# Nanobody mutations against a Faecalibaculum rodentium PTS EIIA protein

The target was the PTS EIIA type-4 domain-containing protein from Faecalibaculum rodentium.

Target sequence: MIRVVLTGHGTWASGAKAGLDMVAGERDCLQAVDFDGDTNSLTLRLKEVLDGTDPVFVFCDLAGGTPFQVAALTCRGRDNAWILAGASQPMLLEILPMLESGQDPADLMQTAMRAGHDGIRLLSLTGQK

Starting nanobody, numbered sequentially rather than by an antibody scheme: QVQLQESGGGLVQPGGSLRLSCSASGSITSDFILGWYRQALGKQRELVANIFSGGDTIYIDSVKGRFTISRDNAKNMVYLQMNSLKPEDTAVYFCNALSLSVFIGRRSKDYWGQGTQVTVSS

The two are predicted to dock like this:
């Protein structure tokens, strides 16, 4: 079963999980790990959460940020871990129902990226046309 | 494409100090996680310290307060200052660079040096 881990700065990950739970219900495969500035603590928590042989998707707030780097360090050498930064609700809402579909995890991550892009909308309410 | 070479190992008495250096050939960018690992005879390689792209560091508990990792990206160098050395610090020490290739979905590339021996004995 594919596991999904959210990690990011401050309460980004736990806030994102709370929002996903509200919109789509709680899922046992979805965990959040917040980064409060203590990198050793984050590293220990991510090692614990990411331990195991199941495929894992890690969604991070910012590319190159400490949560992203710790996730990469923790997952190095695994051929069944994917790390995506710039994560958004549309990405997760799209792929969470698909985790048991039997689709290739790499294809699911491409689907997540497309959903994230398509979920960025600008509505102009001033003098348009 | 990164080649790493450690230096600075040797024999030292308990309580002594050593500074390990690791020079990189090829390009080390700010997008590397750098680290020192060690392997004692008959044991698995273990983390000693990492220094992250933004300068954050982590250490295993047994070296915390005694060892300091640092990096000089302009000189393509990473260092490990080891103070208050103990016999249990005896090991081959390896420099490591983990590339965080910046483009989406890419797996990180992992580079290792050949190792330098540190022996702490009276």
């Amino acid at each position: 079963m594919i596991r999904v881990v959210l990690t990011g700065h401050g309460t980004w990950a736990s806030g994102a999980k709370a929002g996903l739970d509200m919109v789509a219900g709680e899922r046992d495969c979805l965990q959040a790990v917040d980064f409060d500035g203590d990198t050793n603590s984050l590293t220990l928590r991510l090692k614990e959460v990411l331990d195991g042989t199941d495929p894992v998707f890690v969604f991070c707030d910012l590319a190159g940020g400490t949560p992203f780097q710790v996730a990469a360090l923790t997952c190095r050498g695994r051929d069944n871990a994917w790390i995506l930064a710039g994560a958004s609700q549309p990405m997760l809402l799209e792929i969470l129902p698909m985790l048991e579909s039997g689709q290739d995890p790499a294809d699911l991550m491409q689907t997540a990226m497309r959903a994230g892009h398509d979920g960025i909308r600008l509505l102009s309410l001033t003098g348009q046309k | 494409q990164v080649q790493l070479q450690e230096s600075g190992g040797g024999l030292v008495q308990p309580g002594g100090s050593l500074r390990l250096s690791c020079s990189a050939s090829g390009s080390i960018t700010s997008d590397f996680i750098l680290g020192w690992y060690r392997q004692a005879l008959g044991k698995q390689r273990e983390l000693v310290a990492n220094i992250f792209s933004g300068g954050d560091t982590i250490y295993i508990d047994s070296v915390k307060g005694r060892f300091t990792i640092s990096r000089d990206n302009a000189k393509n160098m990473v260092y490990l200052q080891m103070n208050s050395l103990k016999p249990e610090d005896t090991a081959v020490y390896f420099c490591n660079a983990l590339s965080l290739s910046v483009f989406i979905g890419r797996r990180s590339k992992d580079y290792w040096g050949q190792g330098t021996q540190v022996t702490v004995s009276s």

All structures, and every verdict on whether binding rose, fell or held, were computed rather than measured.

## The CDR loops at target Gln69 and Leu73

Trial 1. Ile33Ser, Asn50Leu and Ile58Gln made the nanobody a far worse predicted binder. The original residues had rested on the target: Ile33 on Gln69, Asn50 on Leu73, and Ile58 on Thr39, Asn40 and Thr43. The mutant could not be placed reliably, so its contacts were unknown, though replacing both isoleucines with polar residues may have cost useful packing. The starting design remained the template, the best so far and the base for the next mutations.

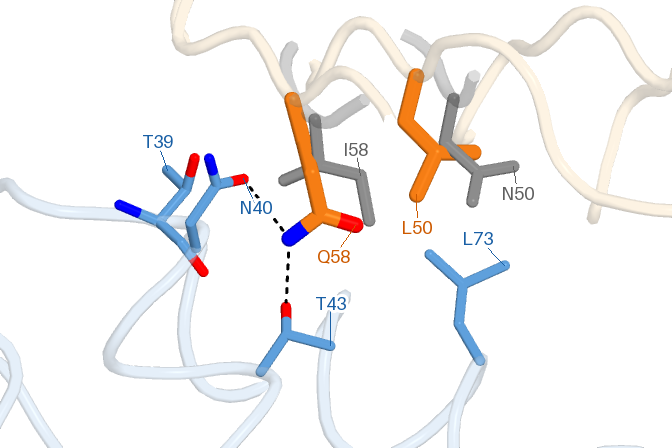
Ile58Gln and Asn50Leu, with old side chains gray, new ones orange, and target Thr39, Asn40, Thr43 and Leu73 blue. Here and below, any dashes link polar atoms that lie close in one sampled model; some don't hold up in repeat predictions, and the text doesn't count them.

Trial 2. Grafting Phe52Leu and Leu98Phe onto the template improved its modelled grip. In CDR2, the smaller Leu52 kept target Gln69, gave up Thr39, Val70 and Leu73, and reached Thr66. In CDR3, Phe98 added target Ala72 to Leu73 and Arg76, a patch whose aliphatic carbons plausibly suited a broad ring. Binder Ile58 stopped packing against target Asn40. Neither mutation was tested alone, and both were carried forward.

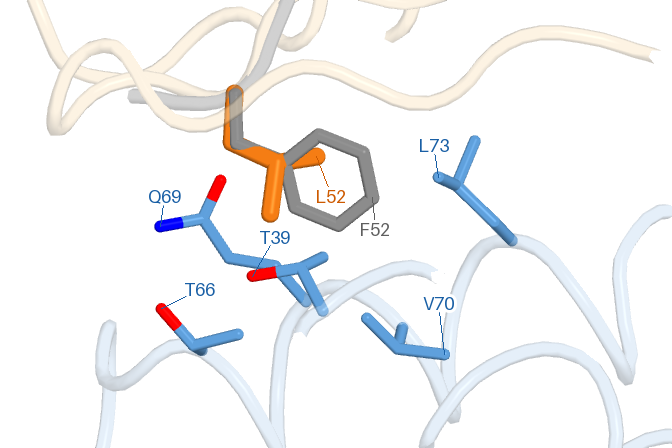
Phe52Leu beside target Thr39, Thr66, Gln69, Val70 and Leu73.

## CDR2 at the target threonines, CDR3 at target Arg76

Trial 3. As a result of Asp56Glu, Tyr59Leu and Phe98Pro, much predicted affinity was lost, and the template stood. Asp56 had hydrogen-bonded to target Thr39 and Thr66, whereas the longer Glu56 held only Thr66. Leu59 lost a faint touch on target Asn40, Pro98 missed target Ala72, and binder Leu100 left target Gln69. Proline may also have distorted CDR3.

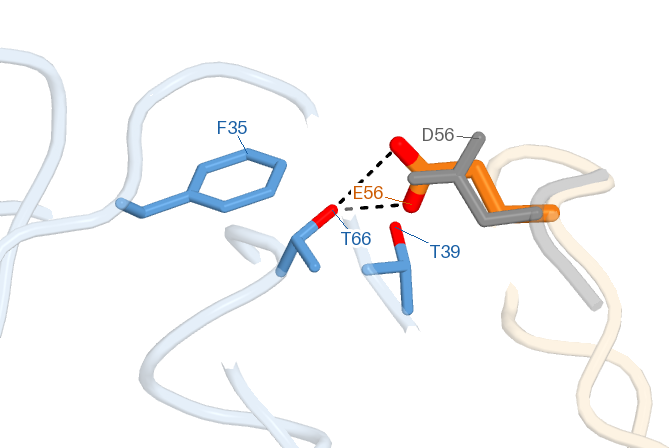
Asp56Glu near target Phe35, Thr39 and Thr66.

Trial 4. With Gly54Phe and Asp56Leu, computed binding went sharply down, and neither was kept. Gly54 had grazed target Gln69, and the bulky Phe54 added only a graze of Gly64. Leu56 lay against target Thr66, which binder Leu52 no longer packed against, but could not hydrogen-bond to either threonine. Those hydroxyls probably preferred a polar partner.

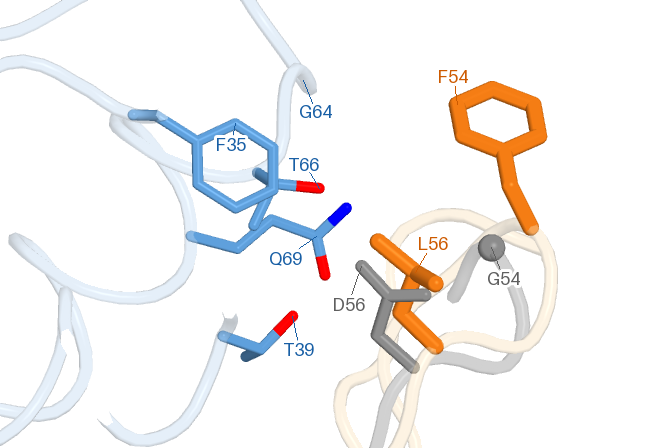
Asp56Leu and Gly54Phe with target Thr39, Gly64, Thr66 and Gln69.

Trial 5. Ile58Tyr, Phe98Glu and Asp110Leu were expected to weaken binding greatly and were dropped. Position 58 shifted from target Thr39 to Asn40 and Thr43. The salt bridge to target Arg76 passed from Asp110 to Glu98, while Leu110 simply leaned on the arginine. Moving the charge apparently did not repay the loss of the ring's packing.

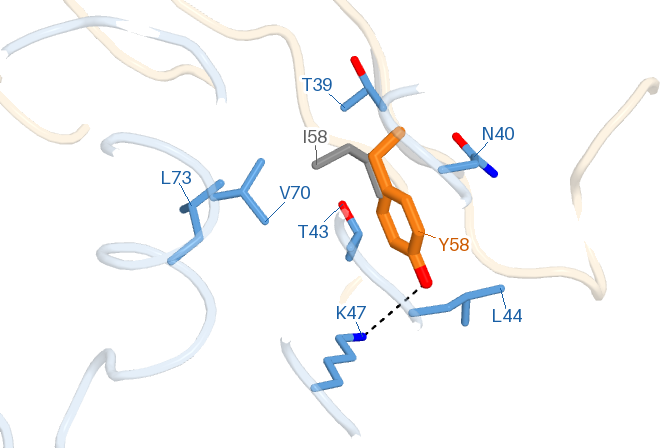
Ile58Tyr among target residues including Thr39, Asn40 and Thr43.

## Around target Phe68, Gln69 and Arg76

Trial 6. The effect of Asp31Ile and Phe32Asn was better predicted engagement, and both joined the template. Neither original CDR1 residue had made steady contact. Ile31 still made none in this model, and Asn32 only brushed target Gln69. Binder Leu100, however, gained packing against target Phe68 and Ala72, suggesting an indirect benefit in how the loops sat.

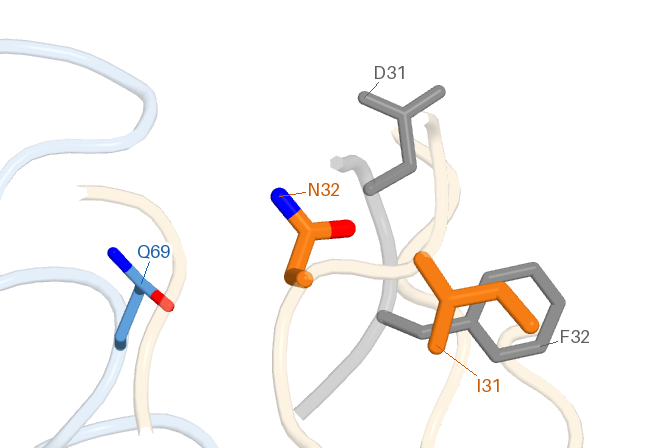
Asp31Ile and Phe32Asn with target Gln69.

Trial 7. Asn96Pro and Leu100His made the nanobody bind far worse in the prediction and were discarded. Asn96 had hydrogen-bonded to target Arg76, and Leu100 had covered target Phe68, Gln69 and Ala72. No dependable complex emerged for the mutant. Proline's lack of a side-chain amide and histidine's polarity were both possible causes.

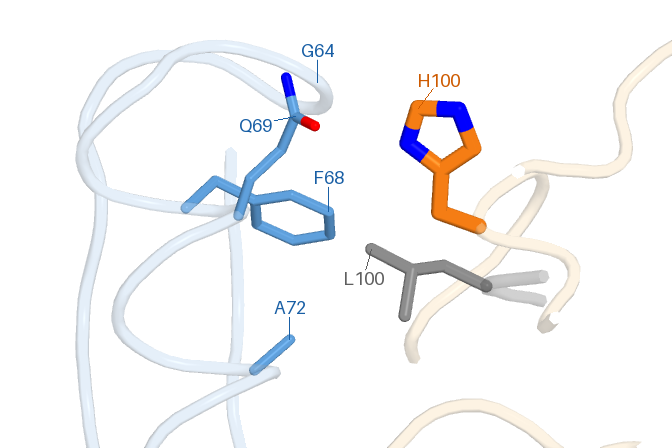
Leu100His beside target Gly64, Phe68, Gln69 and Ala72.

Trial 8. Adding Leu52Gln and Asn96Tyr to the template greatly loosened its modelled grip, so neither stayed. Leu52 had lain against target Thr66 and Gln69, and Asn96 had bonded to target Arg76. Again the mutant's placement was too uncertain to assign contacts. This trial and the previous one both removed Asn96, hinting at its importance without isolating it.

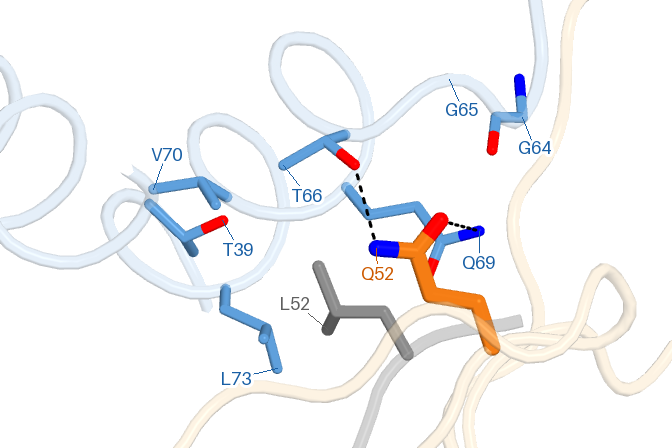
Leu52Gln among target residues including Thr66 and Gln69.

## The edges of CDR2 and CDR3

Trial 9. Following Ile58Thr and Tyr59His, predicted affinity was lost, and the template was unchanged. Ile58 had packed against target Thr39, whereas Thr58 only skimmed Thr39, Asn40 and Thr43. His59 grazed target Asn40 just as tyrosine had, so the smaller hydrophobic surface at binder position 58 seemed the likelier cause.

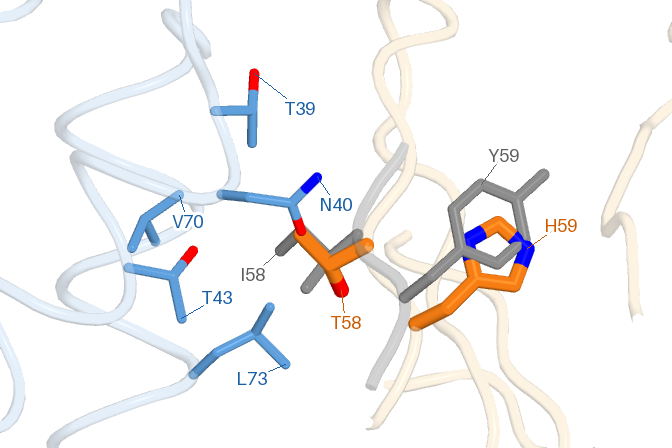
Ile58Thr and Tyr59His near target Thr39, Asn40 and Thr43.

Trial 10. With Ser99Asp and Arg106Ser, computed binding went down, and both were set aside. Neither CDR3 position touched the target steadily before or after. The loop's charge became more negative, but the contacts did not explain the result.

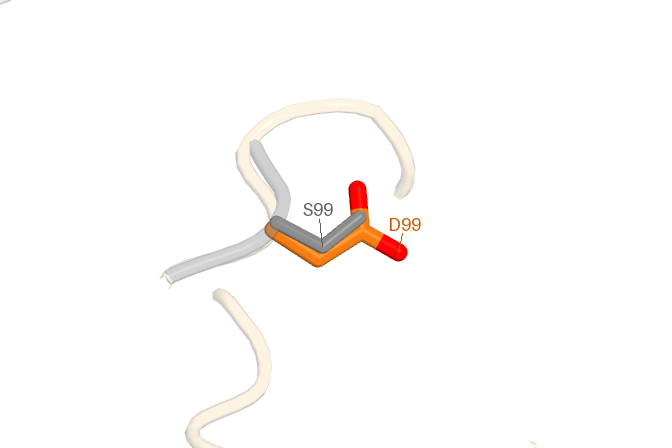
Ser99Asp, with no target residue close enough to draw.

## Binder positions 53 and 98 along the target helix

Trial 11. Ser53Ala and Phe98Ala were expected to weaken binding severely and were not kept. Ser53 had hydrogen-bonded to target Gln69 through both backbone and side chain, and Ala53 retained only the backbone bond. Ala98 scarcely reached target Arg76, probably leaving bare the Ala72 and Leu73 surface that the ring had covered.

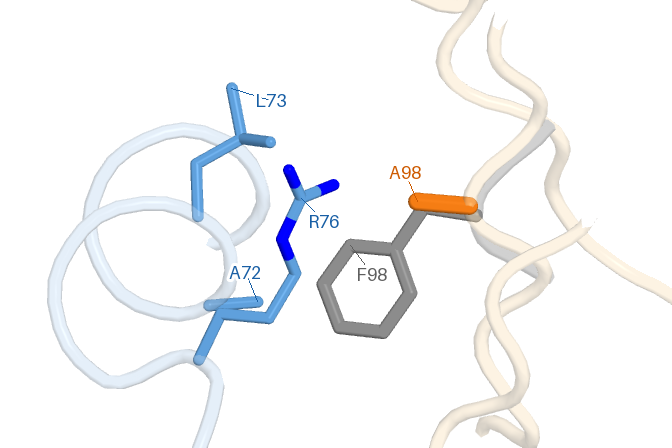
Phe98Ala facing target Ala72, Leu73 and Arg76.

Trial 12. Ser53Leu and Phe98Ser left modelled engagement far below that of the template, which stood. Leu53 kept the backbone bond to target Gln69 and traded the side-chain bond for packing. Ser98 hydrogen-bonded to target Arg76, but the ring's contacts vanished, and binder Leu100 lost target Ala72. A polar bond seemed a poor substitute for that buried surface.

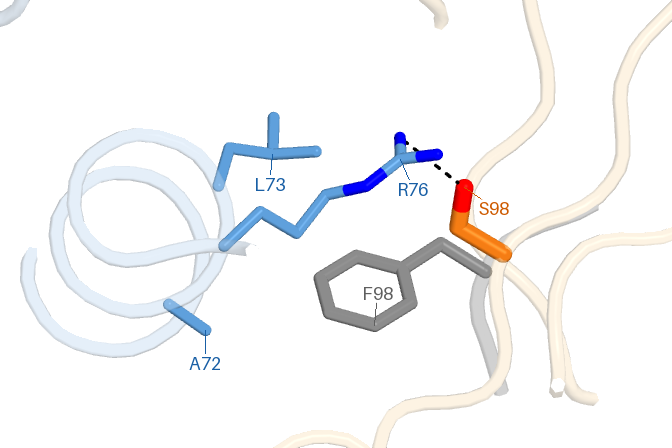
Phe98Ser with target Ala72, Leu73 and Arg76.

Trial 13. Ser53Leu and Phe98Asp made a far worse predicted binder and were dropped. Leu53 behaved as before. Asp98 packed against target Arg76 and formed a salt bridge with it, but missed Ala72 and Leu73. Binder Asn50 also lost target Leu73, and binder Leu100 lost target Ala72. As with Glu98, charge pairing apparently could not replace nonpolar coverage.

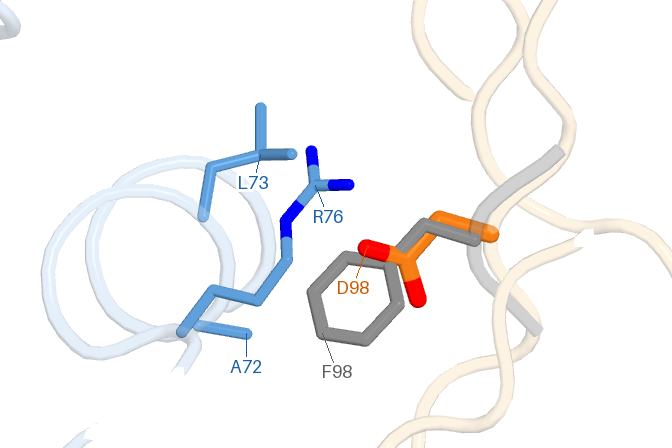
Phe98Asp beside target Ala72, Leu73 and Arg76.

## Binder position 56 and its neighbours

Trial 14. Grafting Ser53Ile, Asp56Glu and Thr57Gly onto the template loosened its predicted grip, and none was retained. Ile53 met target Gln69 much as Leu53 had. Glu56 bonded to target Thr39 but not Thr66, Gly57 lost light contact with target Thr39 and Asn40, and binder Leu52 slipped off target Thr66. In neither of its trials did glutamate bridge both threonines, perhaps because it was too long.

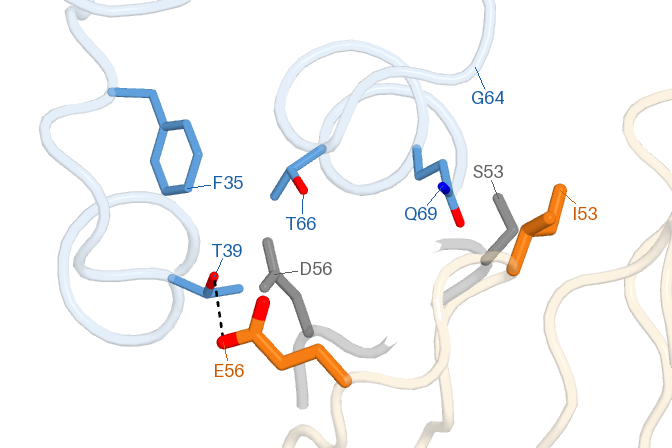
Asp56Glu and Ser53Ile near target Thr39, Thr66 and Gln69.

Trial 15. As a result of Ile33Val and Asp56His, much computed affinity was lost, and the template stayed. Ile33 had touched target Gln69 and Leu73, but the shorter valine reached only Leu73. His56 packed against both target threonines yet hydrogen-bonded only to Thr39, again suggesting that aspartate's paired bonds mattered.

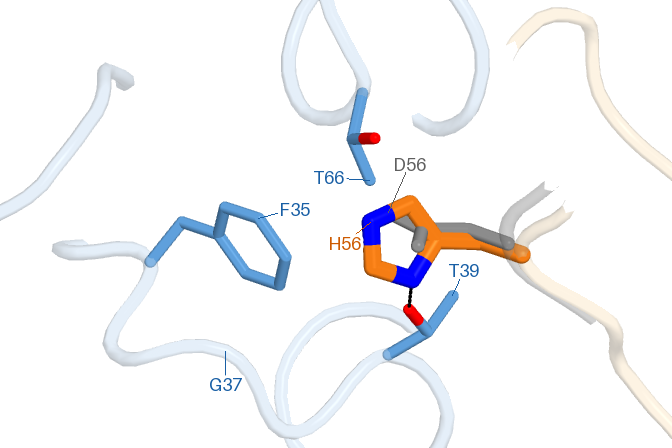
Asp56His with target Phe35, Gly37, Thr39 and Thr66.

## The outer loops and the patch at target Leu73

Trial 16. With Ile28Leu, Phe103Arg and Ile104Gly, predicted binding went up, and all three entered the template. None of these positions contacted the target steadily before or after, and binder Ser53 even lost its side-chain bond to target Gln69. The contacts offered no explanation for the gain.

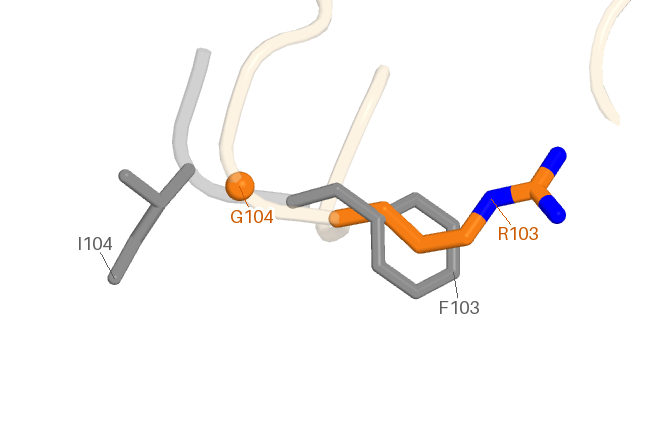
Ile104Gly and Phe103Arg, with no target residue near enough to draw.

Trial 17. Asn50Tyr and Phe98Asn were expected to weaken binding greatly and were discarded. Tyr50 rested on target Leu73 as asparagine had, but Asn98 lost target Ala72 and Leu73 and only grazed Arg76. Binder Tyr59 also lost a backbone hydrogen bond to target Asn40. The missing ring at position 98 was again a likely cause.

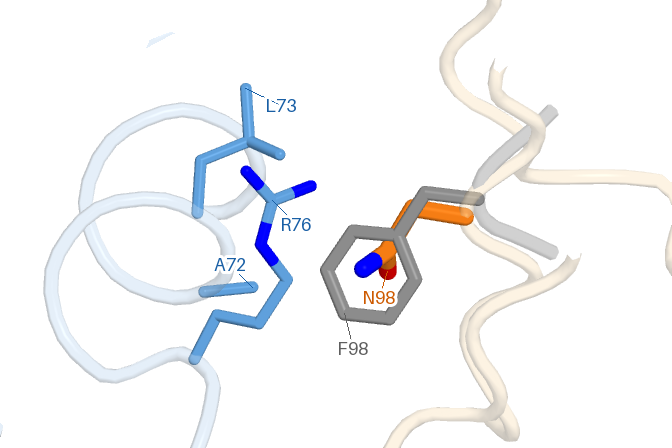
Phe98Asn facing target Ala72, Leu73 and Arg76.

## The whole interface

The overall best design came from trial 16 and carried Ile28Leu, Asp31Ile, Phe32Asn, Phe52Leu, Leu98Phe, Phe103Arg and Ile104Gly. It was predicted to bind far better than the start, with a confidently modelled interface. In that model, binder Ile31 packed against target Gly64, Phe68 and Gln69, and binder Val102 against target Phe68.

Final sequence: QVQLQESGGGLVQPGGSLRLSCSASGSLTSINILGWYRQALGKQRELVANILSGGDTIYIDSVKGRFTISRDNAKNMVYLQMNSLKPEDTAVYFCNAFSLSVRGGRRSKDYWGQGTQVTVSS

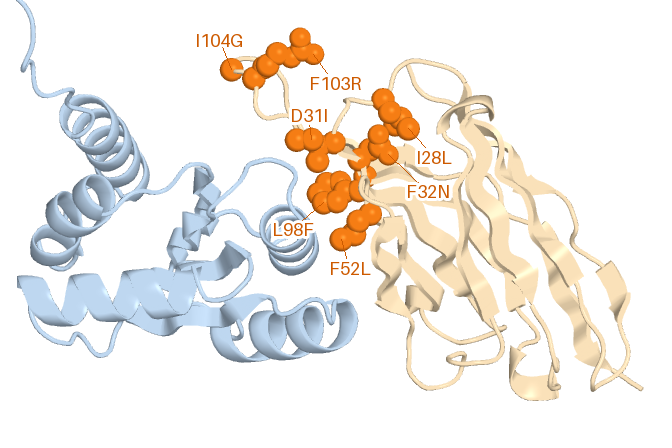
The final complex, with the target pale blue, the binder pale orange, and side chains that differ from the start as orange spheres.

The predictions favored nonpolar coverage of the target helix around Phe68, Gln69, Ala72 and Leu73, supplied by an aromatic ring at binder position 98 and aliphatic side chains at 31, 33, 52, 100 and 102. They also favored a short carboxylate at binder 56 to bridge target Thr39 and Thr66, and isoleucine at 58 against Thr39. Target Arg76 was held by hydrogen bonds from binder Tyr37 and Asn96 and a salt bridge from Asp110, while the backbones of binder Ser53 and Tyr59 bonded to target Gln69 and Asn40.

Because mutations always came in groups, these preferences remained inferences. The predictions argued against small, polar, acidic or proline residues at binder 98, longer or nonpolar replacements for Asp56, removal of Asn96, and polar substitutions at 33, 52, 58 and 100.